# Reviewing a minibinder against a Bacillaceae transposase

The target is a transposase from Bacillaceae, possibly a single domain of it.

Target sequence: MSKITFSTKDINILQKNPNIQRVSERSITYTDDFKNRFIDEYQTGKFPRQIFEENGFNVEIIGIKRIEQSAYRWKKAVAVFRTSDRAIFIQQTRFFY

Starting binder: SMEEQLERRLKTLEEMFSALPGADPKRNELALRYAKLQLRILFQTAQIDWTDDPEIQAKSSRKIAEYLKQMEEIKKEFEEFKAAQ

Backbone model:
Amino acid sequence: MSKITFSTKDINILQKNPNIQRVSERSITYTDDFKNRFIDEYQTGKFPRQIFEENGFNVEIIGIKRIEQSAYRWKKAVAVFRTSDRAIFIQQTRFFY
Amino acid sequence: SMEEQLERRLKTLEEMFSALPGADPKRNELALRYAKLQLRILFQTAQIDWTDDPEIQAKSSRKIAEYLKQMEEIKKEFEEFKAAQ
């Protein structure tokens, strides 16, 4: 189950991780470097939990549901921008020609 | 960076449309403008899921709305062009 808020103790632990840009009672902001590394590592076949653990995070502090949601959003962002230029070109030539 | 990728891909679309044989210049112009907006919308949509910053998310949403408005204007231009043929 995902955590709704972080304790002061958990915030102090998370703040020490260089992959954290900002953390509060209700939110975690990760560095762009970590998010890019996550995508690269995921493409090698690693699971999201493994990637977070290898980058110094205690999964029990963050919660597996929050990790899965972050992974989903970042993967979705990458996938959205991968729509090929050829697909766009074909679609618009069909419409306007 | 994603910004650099966007610029390269906009140029690729320009090259693809410029190489289209026998293209009606007006139809080609409208199609290219529309294709570039579609790509810009995909970029901003990705930004909304990539960032945790609500100000950046809001800025991206406003840009998407603007691009959709421009796409509607292009469709209107196309209908007017067809009616004049």
């Amino acid at each position: 189950m995902s955590k709704i808020t972080f304790s002061t103790k958990d915030i102090n632990i998370l703040q020490k991780n260089p992959n954290i840009q900002r953390v509060s009672e209700r939110s975690i902001t990760y560095t762009d470097d970590f998010k890019n590394r996550f995508i690269d590592e995921y493409q090698t076949g690693k699971f999201p939990r493994q990637i977070f653990e290898e980058n110094g995070f205690n999964v029990e502090i963050i919660g597996i549901k929050r990790i899965e949601q972050s992974a989903y959003r970042w993967k979705k962002a990458v996938a959205v921008f991968r729509t090929s230029d050829r697909a766009i070109f074909i679609q618009q030539t069909r419409f306007f020609y | 960076s994603m910004e650099e990728q966007l610029e390269r891909r906009l140029k690729t679309l320009e090259e693809m449309f410029s190489a289209l044989p026998g293209a009606d210049p007006k139809r080609n112009e409208l199609a290219l403008r529309y294709a570039k907006l579609q790509l810009r919308i995909l970029f901003q949509t990705a930004q909304i899921d990539w960032t945790d910053d609500p100000e950046i998310q809001a800025k991206s949403s406003r840009k998407i709305a603007e691009y959709l408005k421009q796409m509607e204007e292009i469709k209107k231009e196309f209908e007017e062009f067809k009616a004049a043929q």

All structures and outcomes here are computed predictions, and none has been confirmed by experiment.

## Target Phe96 and the end of binder helix 2

Candidate 1 makes L20Q, A31G and F78H, and the modelled interaction gets stronger. In helix 3, His78 stays against target Phe96 and adds a hydrogen bond to the target's Phe95 backbone, which a phenylalanine ring cannot make. Loop residue Gln20 keeps target Phe89 but leaves Tyr97, and Gly31 in helix 2 only grazes target Phe96. The new bond may help, though no change is isolated. This becomes the working design.

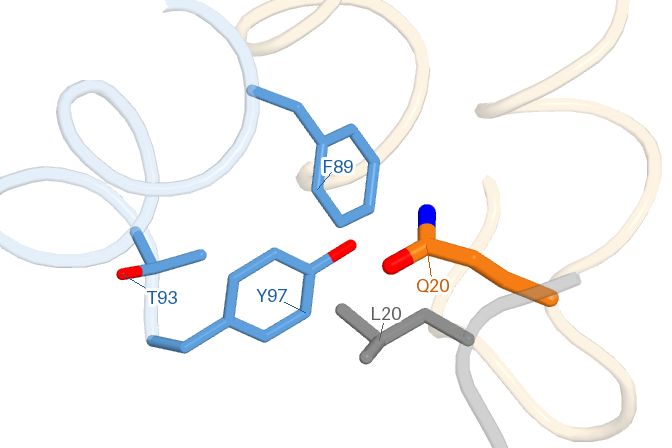
L20Q beside target Phe89, Thr93 and Tyr97, with the old side chain gray, the new one orange and target residues blue. These views use one predicted model apiece and draw its polar contacts as dashes; only those that persist from model to model count as bonds in the text.

Candidate 2, with M16I and W50F, is less likely to bind, by the model. Trp50, which ends binder helix 2, hydrogen-bonds to target Asp32 and lies among Lys35, Asn36, Ile39, Trp74 and Ala77. Phenylalanine, smaller and lacking a ring NH, loses Asp32, Asn36 and Ile39. Ile16 in helix 1 also gives up target Arg86. Either change could explain the decline, and neither is kept.

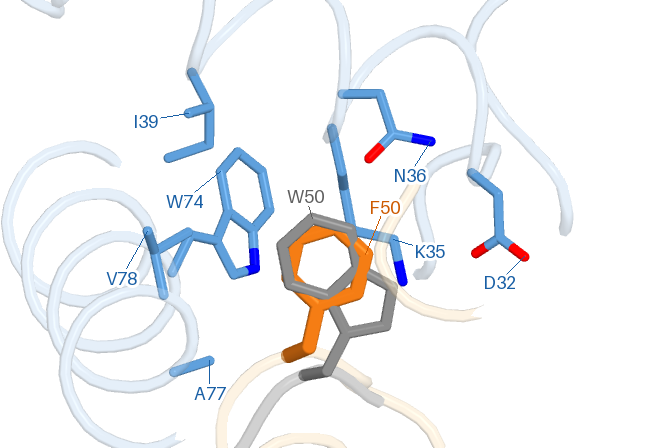
W50F among target Asp32, Lys35, Asn36, Ile39, Trp74 and Ala77.

Candidate 3 brings L42N and D49Y to helix 2, and predicted binding is stronger. Tyr49 forfeits a salt bridge to target Lys76 but still lies along Arg73, Lys76 and Ala77, where a ring may suit the long aliphatic stems of the basic residues. Binder Asn42 touches target Val80, whereas leucine met Thr83 and Ile88. Both changes enter the working design.

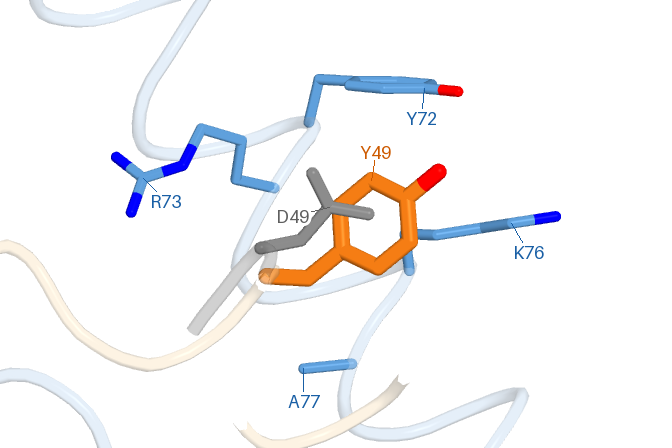
D49Y beside target Tyr72, Arg73, Lys76 and Ala77.

## Around target Gln92 and Phe89

Candidate 4 combines Y34A, T51S and L68K, leaving predicted binding about the same. Ala34 in helix 2 still meets target Gln92 and Phe96, suggesting the tyrosine ring is dispensable. Loop residue 51 bonds to target Arg73 through its own backbone, which serine preserves, and position 68 in helix 3 has no lasting target contact. The working design is unchanged.

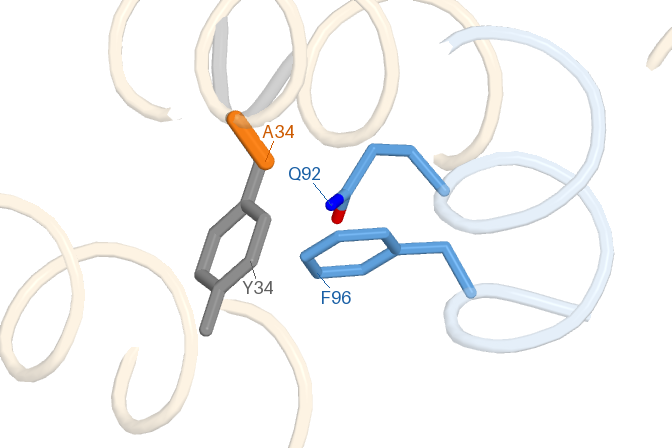
Y34A beside target Gln92 and Phe96.

With L13E, A23E and Y34I, candidate 5 is expected to be a much weaker binder. Leu13 in helix 1 rests against target Asp85 and Ile88. Glutamate loses both, and binder Thr12 and Met16 also part from Asp85. Placing an acid beside that aspartate is a plausible cause, although binder Ile34 loses its hold on the target too, and loop residue Glu23 finds none. Nothing is retained.

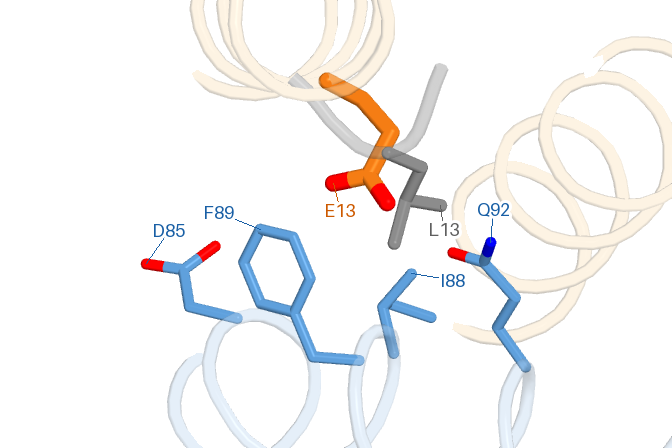
L13E near target Asp85, Ile88, Phe89 and Gln92.

Candidate 6 carries S18A, Y34A, T51S and F81Y, and is more likely to bind, by the model. As in candidate 4, binder Ala34 and Ser51 preserve their contacts, and His78 gains a bond to the target's Phe96 backbone. The two candidates differ only at binder positions 18, 68 and 81, none in steady contact with the target, so the contacts do not explain the gain. All four changes join the working design.

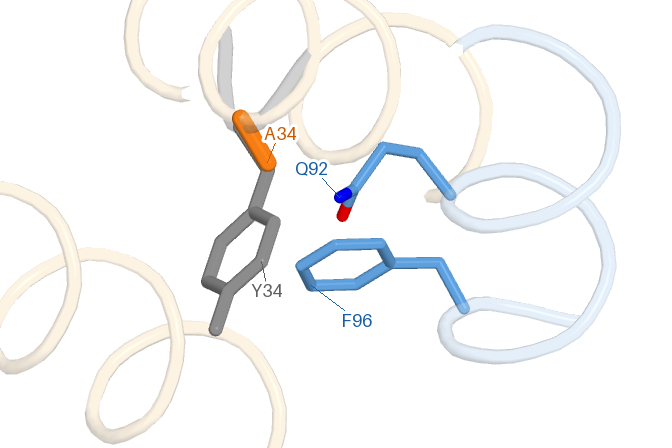
Y34A in candidate 6, with target Gln92 and Phe96.

Candidate 7 introduces M16F, F17Y, A23E and A34T, and the modelled interaction is essentially unchanged. Binder Phe16 covers the same target residues as methionine. New hydrogen bonds link binder Tyr17 to target Thr93, Thr34 to target Gln92, and the Glu23 backbone to target Tyr97. Such bonds may only repay the cost of taking polar groups out of water. The working design stands.

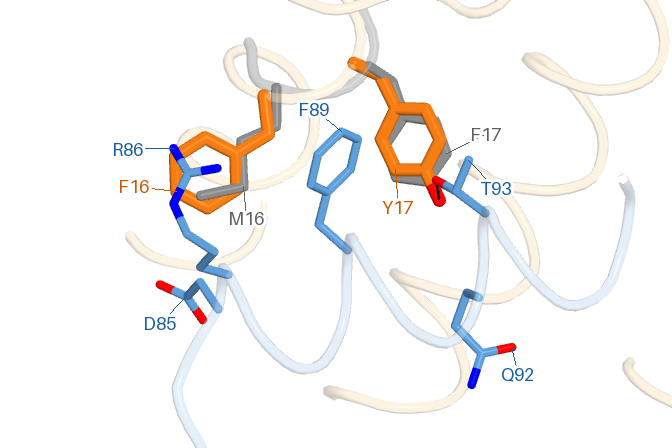
M16F and F17Y beside target Asp85, Arg86, Phe89, Gln92 and Thr93.

Candidate 8 pairs M16Q with Y49F, and predicted binding is weaker. Binder Met16 spans target Asp85, Arg86 and Phe89, whereas the more polar glutamine keeps only Phe89. Binder Phe49 reproduces the tyrosine's contacts, so position 16 seems the likelier cause, though the missing hydroxyl could matter. Both changes are dropped.

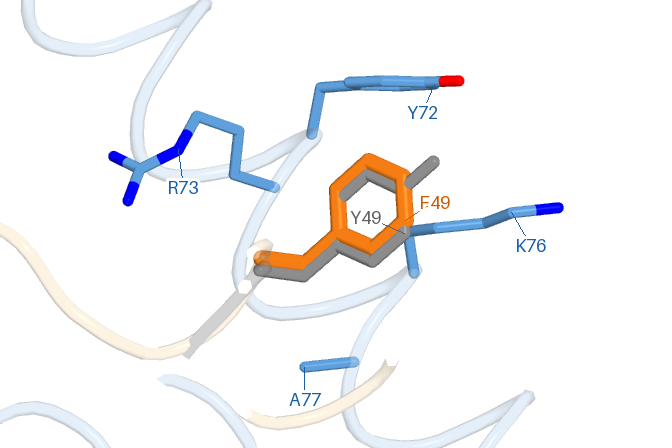
Y49F beside target Tyr72, Arg73, Lys76 and Ala77.

## Charges at target Asp85, Lys35 and Arg73

In candidate 9, R9N, A35S and D52T make the modelled interaction weaker. Arg9 in helix 1 forms a salt bridge with target Asp85 and bonds to the backbone of target Phe81 and Thr83; the short, neutral asparagine merely brushes Asp85. In the binder loop, Thr52 bonds to target Thr29 but loses the aspartate's salt bridges to Lys35 and Arg73. Binder Ser35 loosens from target Gln92. Lost charge pairing probably contributes, and the candidate is set aside.

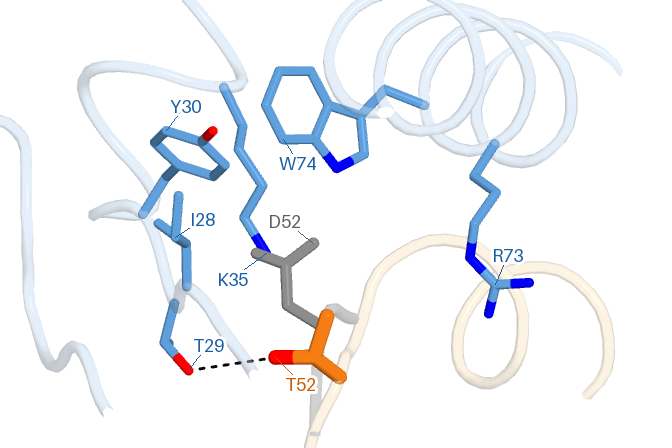
D52T near target Thr29, Tyr30, Lys35 and Arg73.

Candidate 10 makes R9S, A34L and L39F, and is far less likely to bind, by the model. Serine likewise dismantles the binder's Arg9 network. In helix 2, Leu34 shifts from target Phe96 to Phe95, and Phe39 stays on target Ile88. Meanwhile binder Leu13 loses Ile88, and Arg27 loses target Phe96 and Tyr97. The added bulk may disturb neighbouring contacts, compounding the missing arginine. None of this is carried forward.

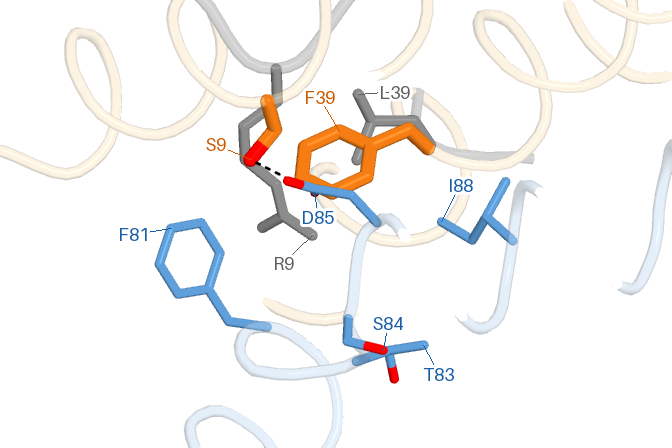
R9S and L39F near target Phe81, Thr83, Asp85 and Ile88.

## Hydrophobic patches at target Phe96, Phe81 and Val80

Candidate 11, carrying R27E, L30N and H78Y, is expected to be a weaker binder. Arg27 in helix 2 bonds to the target's Phe96 backbone and leans on Tyr97; glutamate, shorter and unable to donate that bond, does neither. Binder Asn30 puts a polar group against target Phe96, and Tyr78 keeps its bond there but loses target Phe95. Each could weaken the hold on this aromatic patch, and the working design stays.

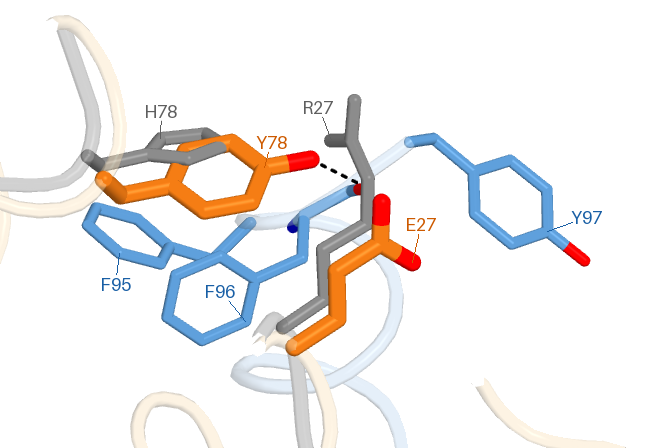
H78Y and R27E around target Phe95, Phe96 and Tyr97.

For candidate 12, with Q5E and I74Y, predicted binding is weaker. Glu5 in helix 1 still touches target Phe81, now setting a charge beside the ring. In helix 3, Ile74 sits against target Phe96, while tyrosine only skims Phe95 and Phe96. Binder Ala34, Gln38 and Asn42 also lose contacts, perhaps because the larger ring shifts the fit. Neither change is adopted.

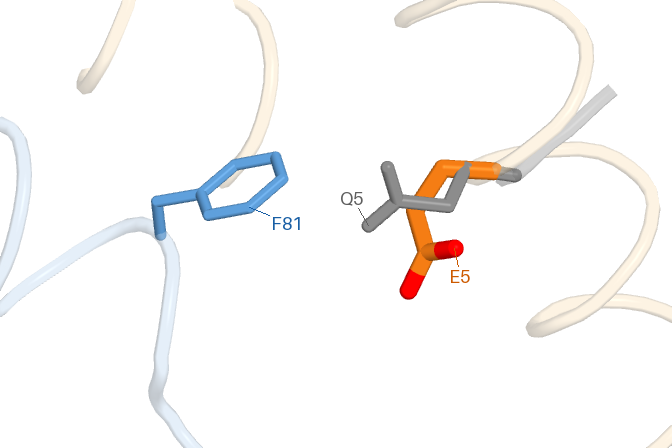
Q5E beside target Phe81.

Candidate 13 combines Q20S, A35S, N42L and T45V, and the modelled interaction gets weaker. Binder Ser20 scarcely reaches target Phe89, which glutamine covered. Otherwise little is lost: Ser35 keeps target Gln92, Val45 keeps target Val80, and the restored Leu42 touches target Val80 and Thr83. Shortening residue 20 may matter, but the contacts give no clear explanation. The working design is retained.

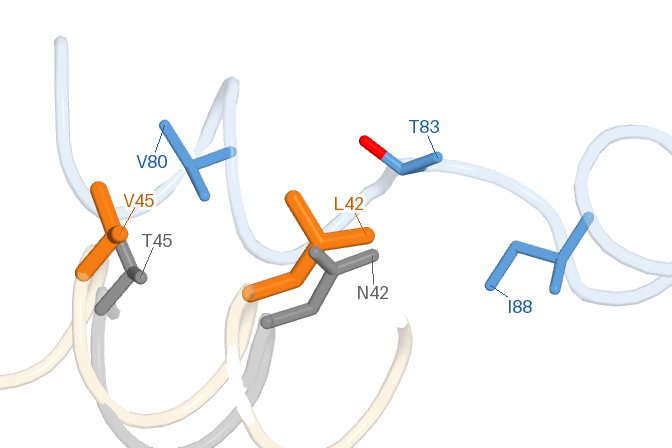
N42L and T45V near target Val80, Thr83 and Ile88.

## The surface around target Lys35 and Trp74

Candidate 14 makes N42R, A46H and W50M, and is less likely to bind, by the model. Binder Arg42 adds hydrogen bonds to target Thr83 and the Val80 backbone. However, binder His46 loses target Val80, Met50 loses target Asp32 and Asn36, and Asp52 loses its salt bridge to target Arg73. As in candidate 2, removing the indole may be costly. These changes are discarded.

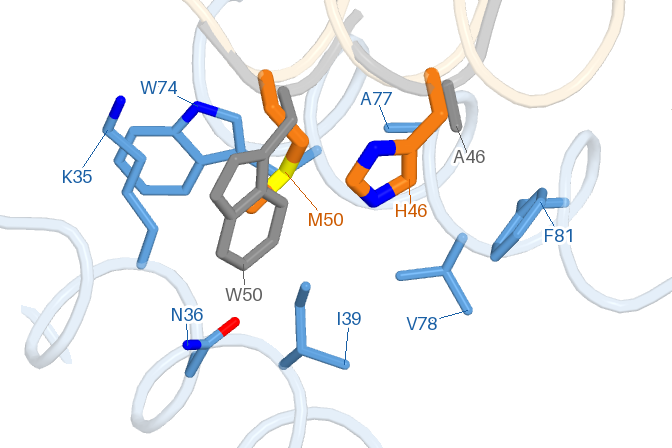
W50M and A46H among target Lys35, Asn36, Ile39, Trp74, Ala77 and Phe81.

Candidate 15 introduces L13F, A23I and D52Y, and predicted binding weakens. Binder Phe13 adds target Phe89, Ile23 settles on target Tyr97, and Tyr52 bonds to target Trp74. Yet tyrosine cannot replace the salt bridges to target Lys35 and Arg73, and binder Thr12, Leu39 and Ala46 each lose a contact. The extra packing apparently fails to compensate, and the working design is kept.

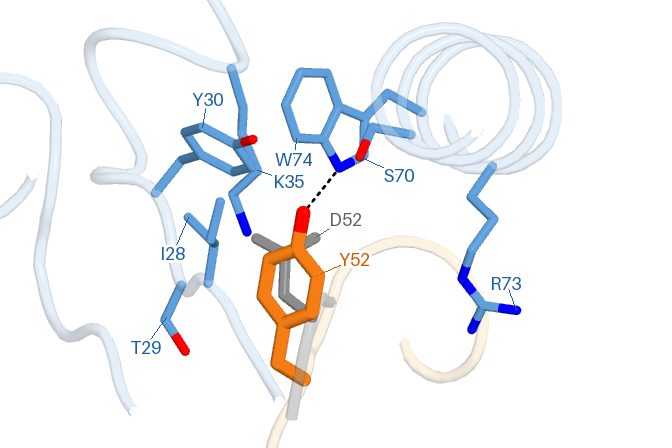
D52Y near target Thr29, Tyr30, Lys35, Arg73 and Trp74.

With T12A, A23R, R27K and W50Y, candidate 16 is expected to be a weaker binder. Binder Tyr50 bonds to target Asn36 but no longer reaches Ile39, Trp74 or Ala77, and Ala12 hardly meets target Asp85. Binder Arg23 bonds to the target backbone at Thr93 and Phe96, and Lys27 at Tyr97, while binder His78 loses its bond. The lost hydrophobic contact at position 50 may outweigh the new bonds. No change is kept.

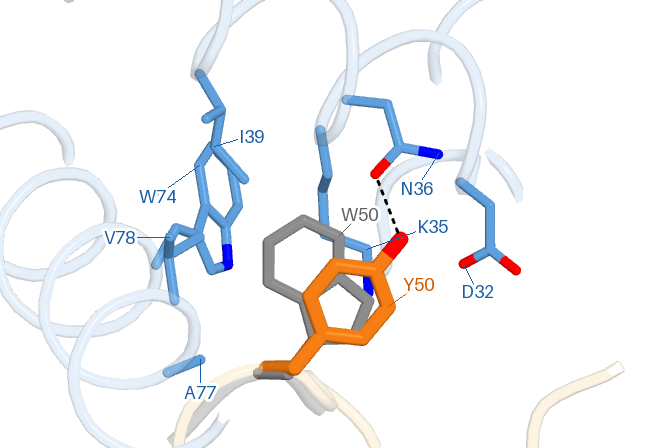
W50Y among target Asp32, Lys35, Asn36, Ile39, Trp74 and Ala77.

## The whole interface

The best design is candidate 6, expected to be a much stronger binder than the start, with a confidently predicted interface. It carries S18A, L20Q, A31G, Y34A, L42N, D49Y, T51S, F78H and F81Y.

Final binder: SMEEQLERRLKTLEEMFAAQPGADPKRNELGLRAAKLQLRINFQTAQIYWSDDPEIQAKSSRKIAEYLKQMEEIKKEHEEYKAAQ

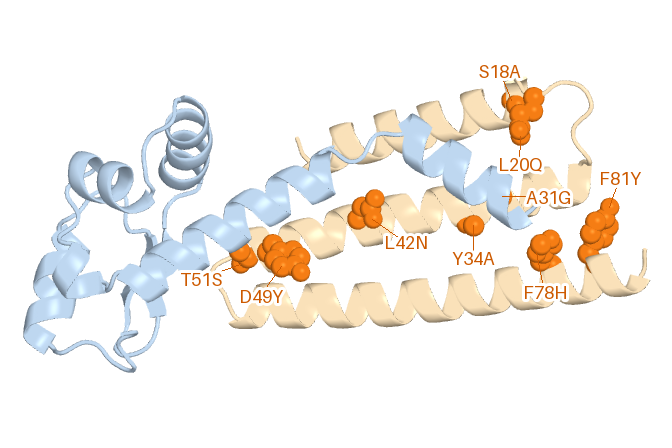
The final complex, with the target pale blue, the binder pale orange and side chains that differ from the start as orange spheres.

Because every candidate combines changes, preferences at single positions are inferences. The predictions favor complementary charges, with binder Arg9 facing target Asp85 and binder Asp52 facing target Lys35 and Arg73. They favor tryptophan at binder position 50, which both bonds to target Asp32 and covers Ile39, Trp74 and Ala77. Beside it, Tyr49 appears to suit the stems of target Arg73 and Lys76.

Along target Asp85 to Phe89, they favor the binder's nonpolar Leu13 and Met16. At target Phe95 to Tyr97, they favor aliphatic binder Leu30 and Ile74, with Arg27 and His78 bonding to the target backbone; a small residue suffices at binder position 34.

The predictions disfavor acids at binder positions 13 and 27, short replacements for Arg9, neutral ones for Asp52 and smaller ones for Trp50. New hydrogen bonds elsewhere do not make up for these losses in the model.